Swapping side chains on a minibinder for odorant binding protein 15

The target is odorant binding protein 15 from Cerambycinae, or possibly one domain of it: MKPVLVFLCAIVVGITGQNRRIVEEQNLHHIHDACQADPATNADHELLHNLAANIDNPQVGAHMLCESKGVGLQKPNGELDPETIRSKLTVFIDDPAKVDKLIKECAIQKNTPEKTAIYLFMCMDKEGVTYFHEF

The starting minibinder is: MEEYYELARRYLRQRKRVQRRAAEYMAAAAEGASEEEELELIRDQIELIILYLMVELLRRYYQYHYHYHYHYHYHHHQ

The two are predicted to dock like this:
């Protein structure tokens, strides 16, 4: 095996550690598109950009719950799954204390699963976890 | 944003191509892989590295701009 090939293989192996962030972001984007393709969970893109103003909007709630369930942040019954939330956060955040803080502040069960989903995404996005930001 | 997701898809497709070509190269290496097969794998690996760098730069660009602007506006409009 030529020395240049060994060198490139080492670089490729080294960058695979970042692959999980790309895969998770791509997976959420795929789920977003699937949720938008279903009329029951479609929401105007403009409304999704402003979750705080639309926390009571049924279309926004249905869409965000669809995304949350799709990536496993909420269970099929609408309950938060803190183990999955932690698993997703640790992909993007190296500091375990920050992960703990975010779960305490943002993974809050609200009076409906829809509002729970909106609050989770809005809260995480406000704290700078761009995985949760609606682009 | 759309550019990021498009580039990420290209990166992931290229990664599958490199994995497949590397496996084919390793299987052929016991019988003496040709210099052309080695050069093709090298080219594909270089393209993968470039795509990764482009994806990572674009992600950091969007993260920086949205984190700064969102944090500033959110704190001032609450």

Every structure and binding effect here is a computed prediction, not a measurement.

Problem: The binder's Tyr62, in its second helix, only grazes the target's Phe135. Does Tyr62→Gln weaken predicted binding?

Solution: No, it looks unaffected. Gln62 rests against Phe135, while the binder's Tyr70 loses touch with the target's Lys126. The tyrosine ring seems dispensable, but the starting design remains the current lead.

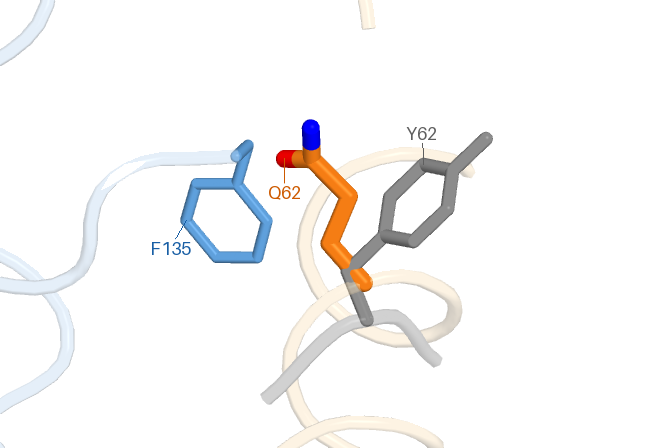
Tyr62→Gln beside the target's Phe135, with the old side chain gray, the new one orange and target residues blue. Here and below, any dashes link polar atoms that lie close in one sampled model; the text counts only contacts that most of the models share.

Problem: In the same helix, Tyr52 lies against the target's Ile15, Gln18 and Ile22. Rate Tyr52→Met: helps, hurts, or neutral?

Solution: It is predicted to hurt, and the binder can no longer be placed reliably. A slim, flexible methionine probably cannot replace a broad ring on this largely greasy patch. Tyr52 stays.

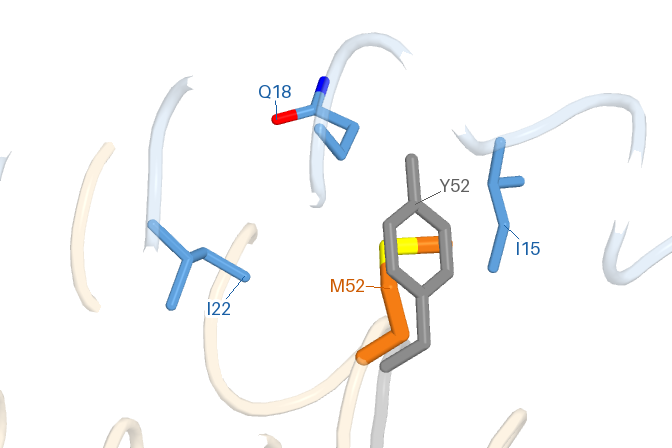
Tyr52→Met with the target's Ile15, Gln18 and Ile22.

Problem: Met26, in the binder's first helix, has no lasting contact with the target. Estimate whether Met26→Leu improves, impairs, or maintains binding.

Solution: It likely maintains it. Leucine finds no steady partner either, as might be expected for a similar residue outside the interface. The swap is not kept.

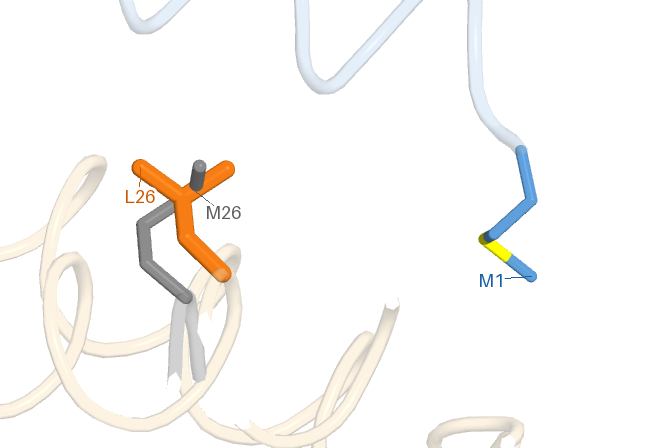
Met26→Leu near the target's Met1.

Problem: The binder's Leu41 touches the target's Leu5, and its Tyr66 touches the target's His133. Does Leu41→Trp + Tyr66→Phe weaken binding?

Solution: No, predicted binding is about the same. Phe66 spreads across the target's Asp125, Thr130 and His133, but Trp41 hardly reaches Leu5, and the binder's Gln63 slips off Thr130. Gains and losses may cancel, and neither swap is carried forward.

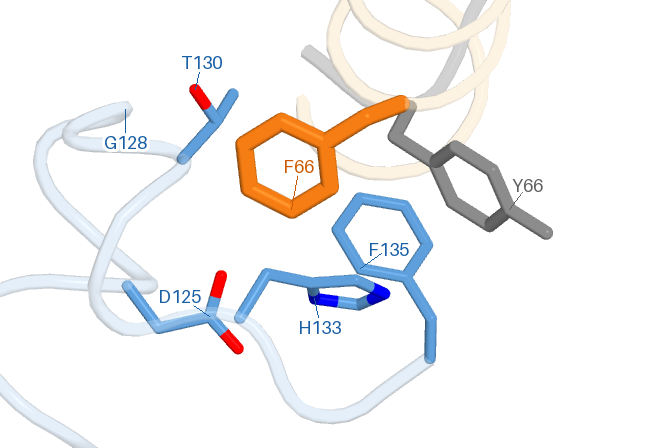
Tyr66→Phe among the target's Asp125, Gly128, Thr130, His133 and Phe135.

Problem: In the first helix, Ala8 brushes the target's Ile22 and Gln26, and Tyr11 leans on Ile22. Does Ala8→Lys + Tyr11→Met help, hurt, or make no difference?

Solution: It hurts the prediction badly, leaving no trustworthy bound arrangement. Crowding a charge against Ile22 could be the cause, as could removing the ring that covers it. This step cannot separate the two, and both are dropped.

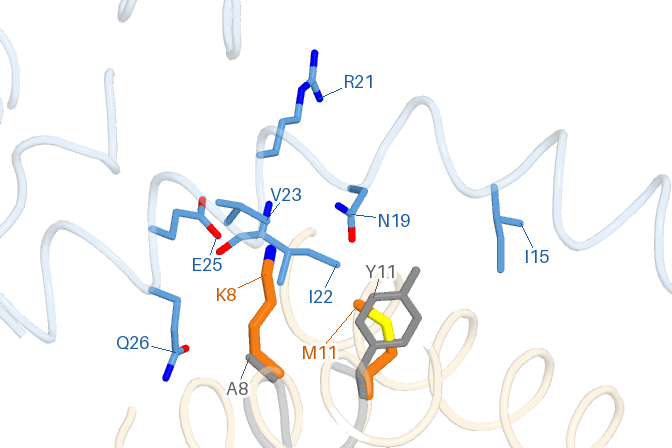
Ala8→Lys + Tyr11→Met laid onto the earlier design's pose, with the target's Ile15, Asn19, Arg21, Ile22, Val23, Glu25 and Gln26.

Problem: Late in the second helix, Tyr70 rests on the target's Lys126. Is Tyr70→Gln likely to improve, impair, or maintain binding?

Solution: It likely maintains it. Gln70 only skims the target's Asp125 and Lys126, so this outlying contact appears to be worth little. The current lead stands.

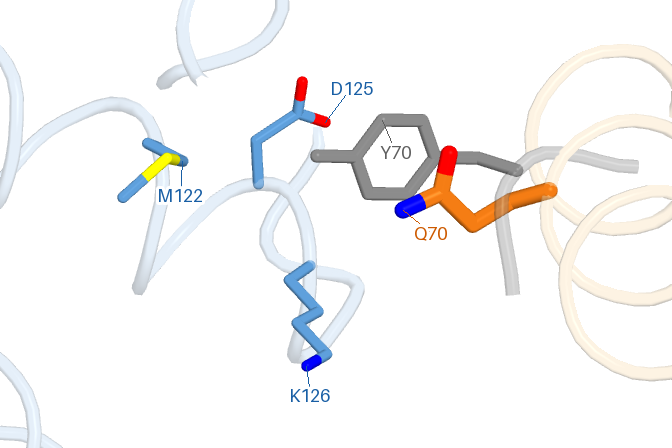
Tyr70→Gln near the target's Met122, Asp125 and Lys126.

Problem: Gln45, in the second helix, sits against the target's Leu8 and Val12. Does Gln45→His weaken binding?

Solution: No, it is predicted to strengthen it. His45 keeps those neighbors and also reaches the target's Leu5 and Cys9. Its flat ring probably covers this hydrophobic helix face better than a polar amide does. This design becomes the current lead.

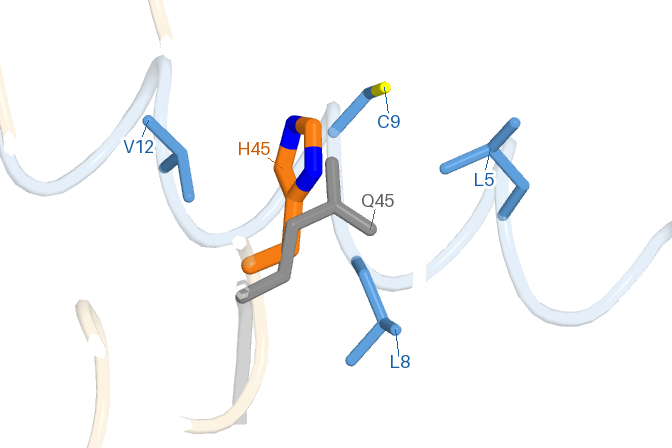
Gln45→His against the target's Leu5, Leu8, Cys9 and Val12.

Problem: The binder's Ala8 still makes only glancing contact with the target's Ile22 and Gln26. Rate Ala8→Gln: helps, hurts, or neutral?

Solution: It helps, by prediction. Gln8 settles against both residues and hydrogen bonds to the target's Glu25 and Gln26. An amide can both donate and accept hydrogen bonds, which plausibly suits these partners beyond alanine's reach. Although the binder's Tyr66 and Tyr70 lose hydrogen bonds to the target's backbone, Gln8 joins the current lead.

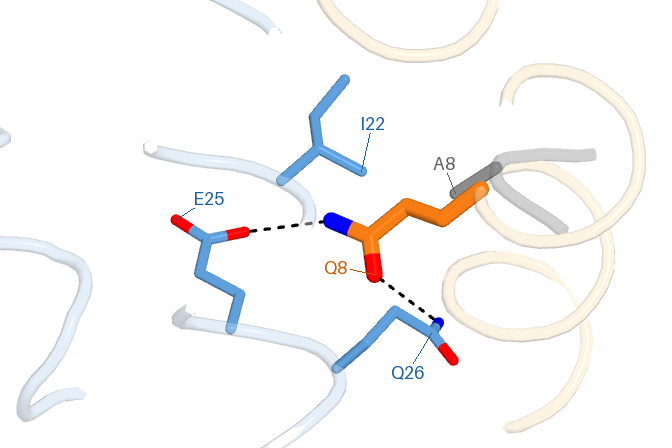
Ala8→Gln with the target's Ile22, Glu25 and Gln26.

Problem: The binder's Gln8 now touches the target's Ile22 and hydrogen bonds to Glu25 and Gln26. Estimate whether Gln8→Trp improves, impairs, or maintains binding.

Solution: It likely impairs it severely, and no dependable pose emerges. Lost hydrogen bonds are unlikely to be the whole story, since alanine docks without them. Tryptophan is probably too bulky for the space, so Gln8 stays.

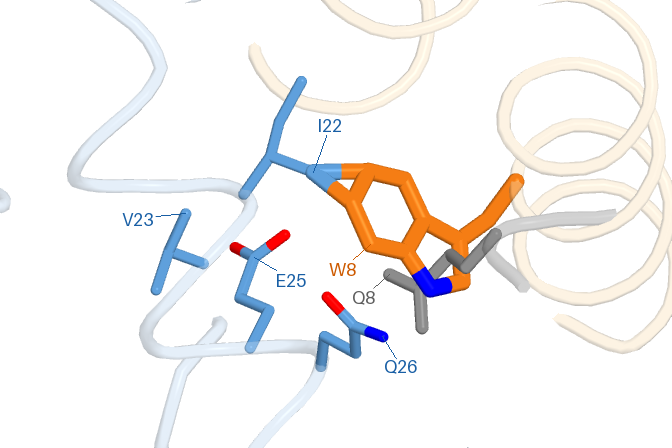
Gln8→Trp with the target's Ile22, Val23, Glu25 and Gln26.

Problem: The binder's His45 covers the target's Leu5, Leu8, Cys9 and Val12. Does His45→Met weaken binding?

Solution: No, modelled binding looks unchanged. Methionine touches the same residues, suggesting that covering the patch matters more than having a ring. The current lead keeps His45.

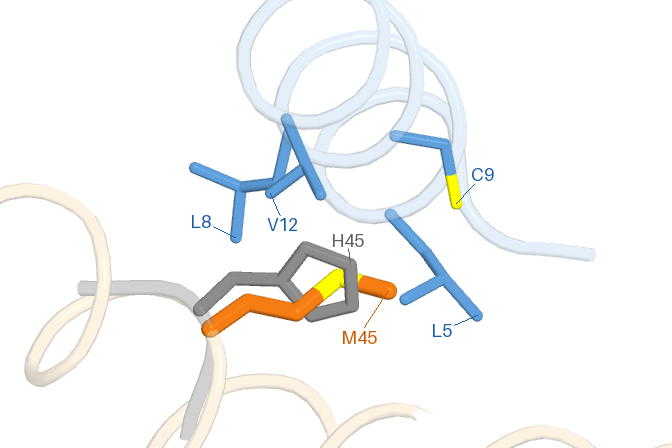
His45→Met against the target's Leu5, Leu8, Cys9 and Val12.

Problem: Arg15, in the first helix, lies against the target's Asn19 and hydrogen bonds to it. Does Arg15→Ser help, hurt, or make no difference?

Solution: It is predicted to help. Serine preserves the hydrogen bond, and the binder's Leu12 now reaches Asn19 too, though Tyr52 leaves the target's Gln18. A short hydroxyl may do the same job with less crowding and less flexibility to give up. Ser15 enters the current lead.

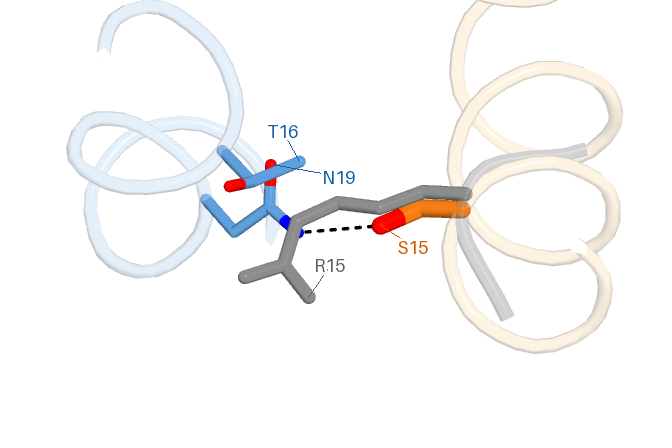
Arg15→Ser beside the target's Thr16 and Asn19.

Problem: The binder's Leu12 touches the target's Asn19, Ile22 and Val23, while its Ile49 touches Ile11 and Val12. Is Leu12→Ile + Ile49→Leu likely to improve, impair, or maintain binding?

Solution: It likely impairs it greatly. The binder's Ile12 loses Val23, while Leu49 keeps the old partners. Both swaps merely move a branch, so precise shape may matter, but the contacts hardly explain so large a drop or establish which is responsible. Neither is kept.

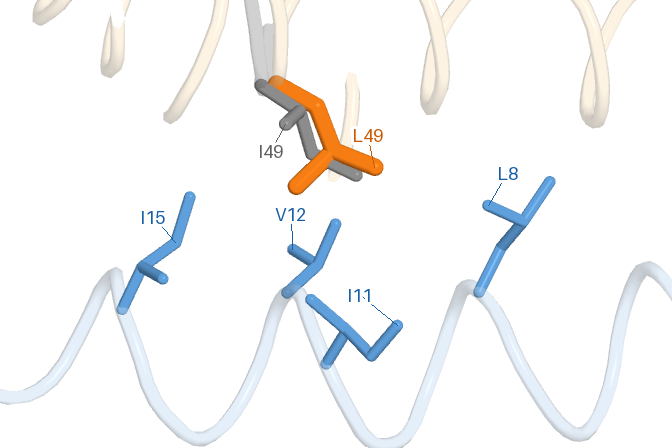
Ile49→Leu with the target's Leu8, Ile11, Val12 and Ile15.

Problem: The binder's Tyr5 rests on the target's His29 and shares a backbone hydrogen bond with Gln26, and Leu41 touches the target's Leu5. Does Tyr5→Phe + Leu41→His weaken binding?

Solution: No, the prediction holds steady. Both new residues keep the old contacts, which suggests that the tyrosine hydroxyl is unnecessary and that position 41 is forgiving. The current lead is unchanged.

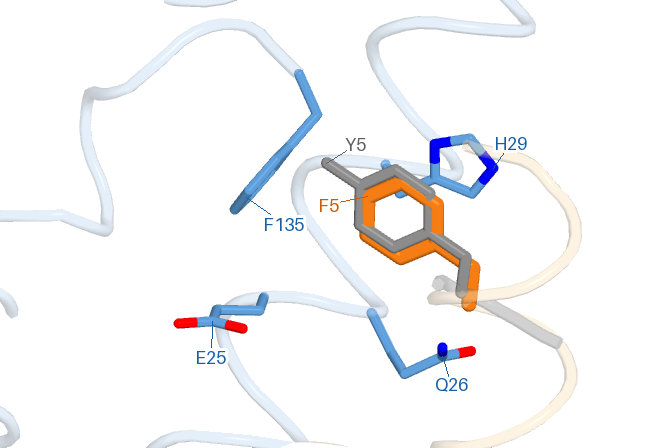
Tyr5→Phe with the target's Glu25, Gln26, His29 and Phe135.

Problem: Leu48, in the second helix, presses on the target's Val12. Rate Leu48→Ala: helps, hurts, or neutral?

Solution: It hurts predicted binding a great deal. Alanine makes no steady contact and the binder shifts. Its first helix gains contacts with the target's Ile15 and Gln18, but Leu41 and Ile42 come off the target's Leu5, and Ile42 also leaves Leu8. Leu48 seems to hold this whole hydrophobic stretch in register, and it stays.

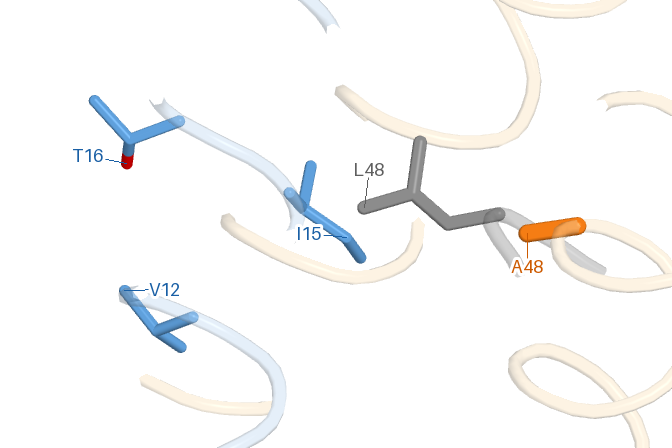
Leu48→Ala with the target's Val12, Ile15 and Thr16.

Problem: In the current lead, Tyr62 touches the target's Phe135 and Gln63 touches its Thr130. Estimate whether Tyr62→Ile + Gln63→Ile improves, impairs, or maintains binding.

Solution: It likely improves it. Ile62 stays on Phe135, and Ile63 meets both Thr130 and Phe135. Neighboring hydrocarbon side chains plausibly give the target's terminal ring a better resting place. Neither can be credited alone, and both pass into the current lead.

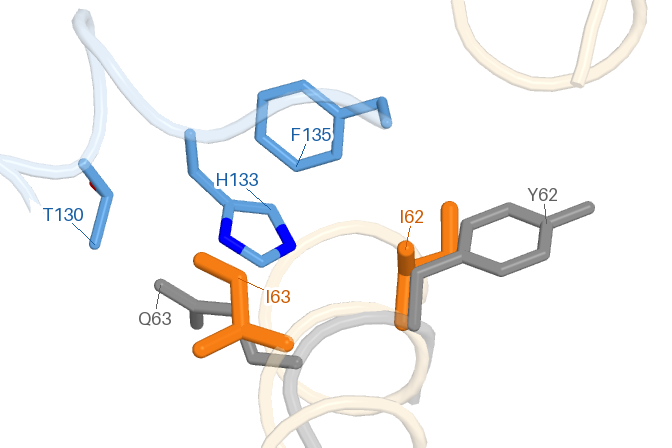
Tyr62→Ile + Gln63→Ile with the target's Thr130, His133 and Phe135.

Problem: Ile46, in the second helix, touches the target's Leu8. Does Ile46→Leu weaken binding?

Solution: No, computed binding is much the same. Leucine makes the same contact, so greasiness probably counts for more than branching here. Ile46 remains.

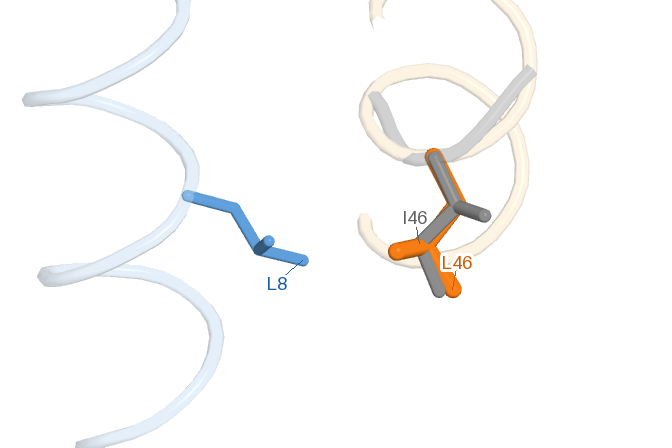
Ile46→Leu beside the target's Leu8.

Problem: The binder's Leu12 nestles against the target's Asn19, Ile22 and Val23, and its Glu35 forms a salt bridge with the target's Lys2. Does Leu12→Phe + Glu35→Asp help, hurt, or make no difference?

Solution: It is predicted to hurt severely. Phe12 loses Ile22, Asp35 has no steady partner, and the binder's Arg59 loses a hydrogen bond to the target's Thr130. The ring may fit poorly, and aspartate may be too short to reach Lys2. Either could drive the loss, and both are dropped.

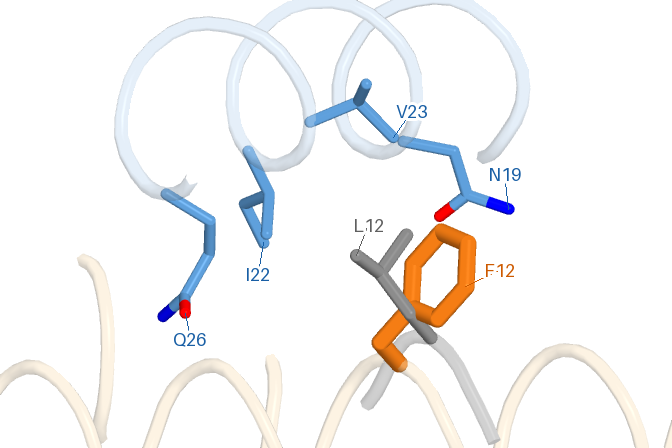
Leu12→Phe with the target's Asn19, Ile22, Val23 and Gln26.

Problem: Glu2, early in the first helix, hydrogen bonds to the target's His29 but sits near the similarly charged Asp33. Is Glu2→Asp likely to improve, impair, or maintain binding?

Solution: It likely maintains it. The shorter Asp2 only grazes His29, so losing the bond may be offset by less repulsion, or both may matter little. Glu2 stays.

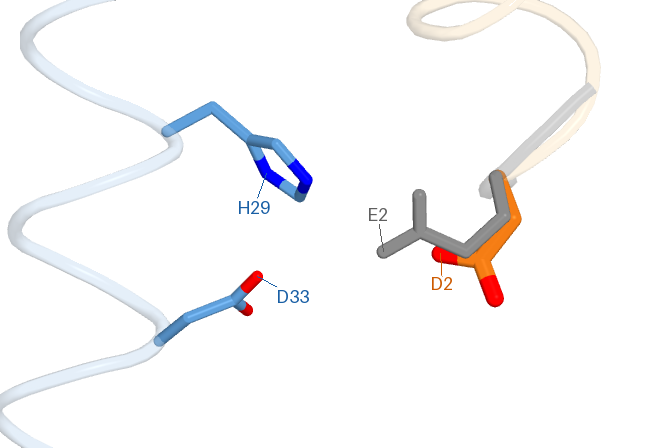
Glu2→Asp near the target's His29 and Asp33.

The best design overall carries Ala8→Gln + Arg15→Ser + Gln45→His + Tyr62→Ile + Gln63→Ile. It is predicted to bind far better than the starting design, with a confidently modelled interface.

Its sequence is: MEEYYELQRRYLRQSKRVQRRAAEYMAAAAEGASEEEELELIRDHIELIILYLMVELLRRYIIYHYHYHYHYHYHHHQ

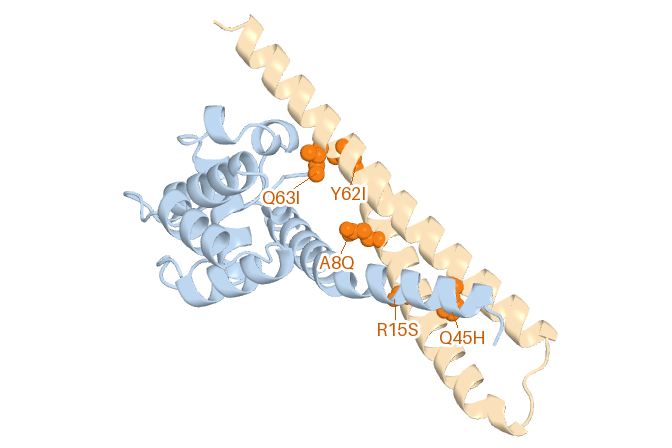
The final complex, with the target pale blue, the binder pale orange and side chains that differ from the start as orange spheres.

What does this target want from a binder? Along its hydrophobic stretch from Leu5 to Ile15, the predictions favor full coverage by the binder's second helix: histidine or methionine at 45, leucine at 48 and tyrosine at 52, with isoleucine or leucine at 46. For the target's more polar stretch from Asn19 to Gln26, they favor modestly sized hydrogen bonding residues, glutamine at binder position 8 and serine at 15. At the target's Thr130 and Phe135, they favor a pair of isoleucines at binder positions 62 and 63.

The predictions argue against tryptophan at binder position 8, alanine at 48 and methionine at 52. Tyr11, Leu12, Glu35 and Ile49 are safest left alone, and lysine at 8 is best avoided, though that evidence comes only from paired swaps. Binder positions 2, 5, 26, 41, 66 and 70 appear to tolerate the swaps tried, with little to gain from them.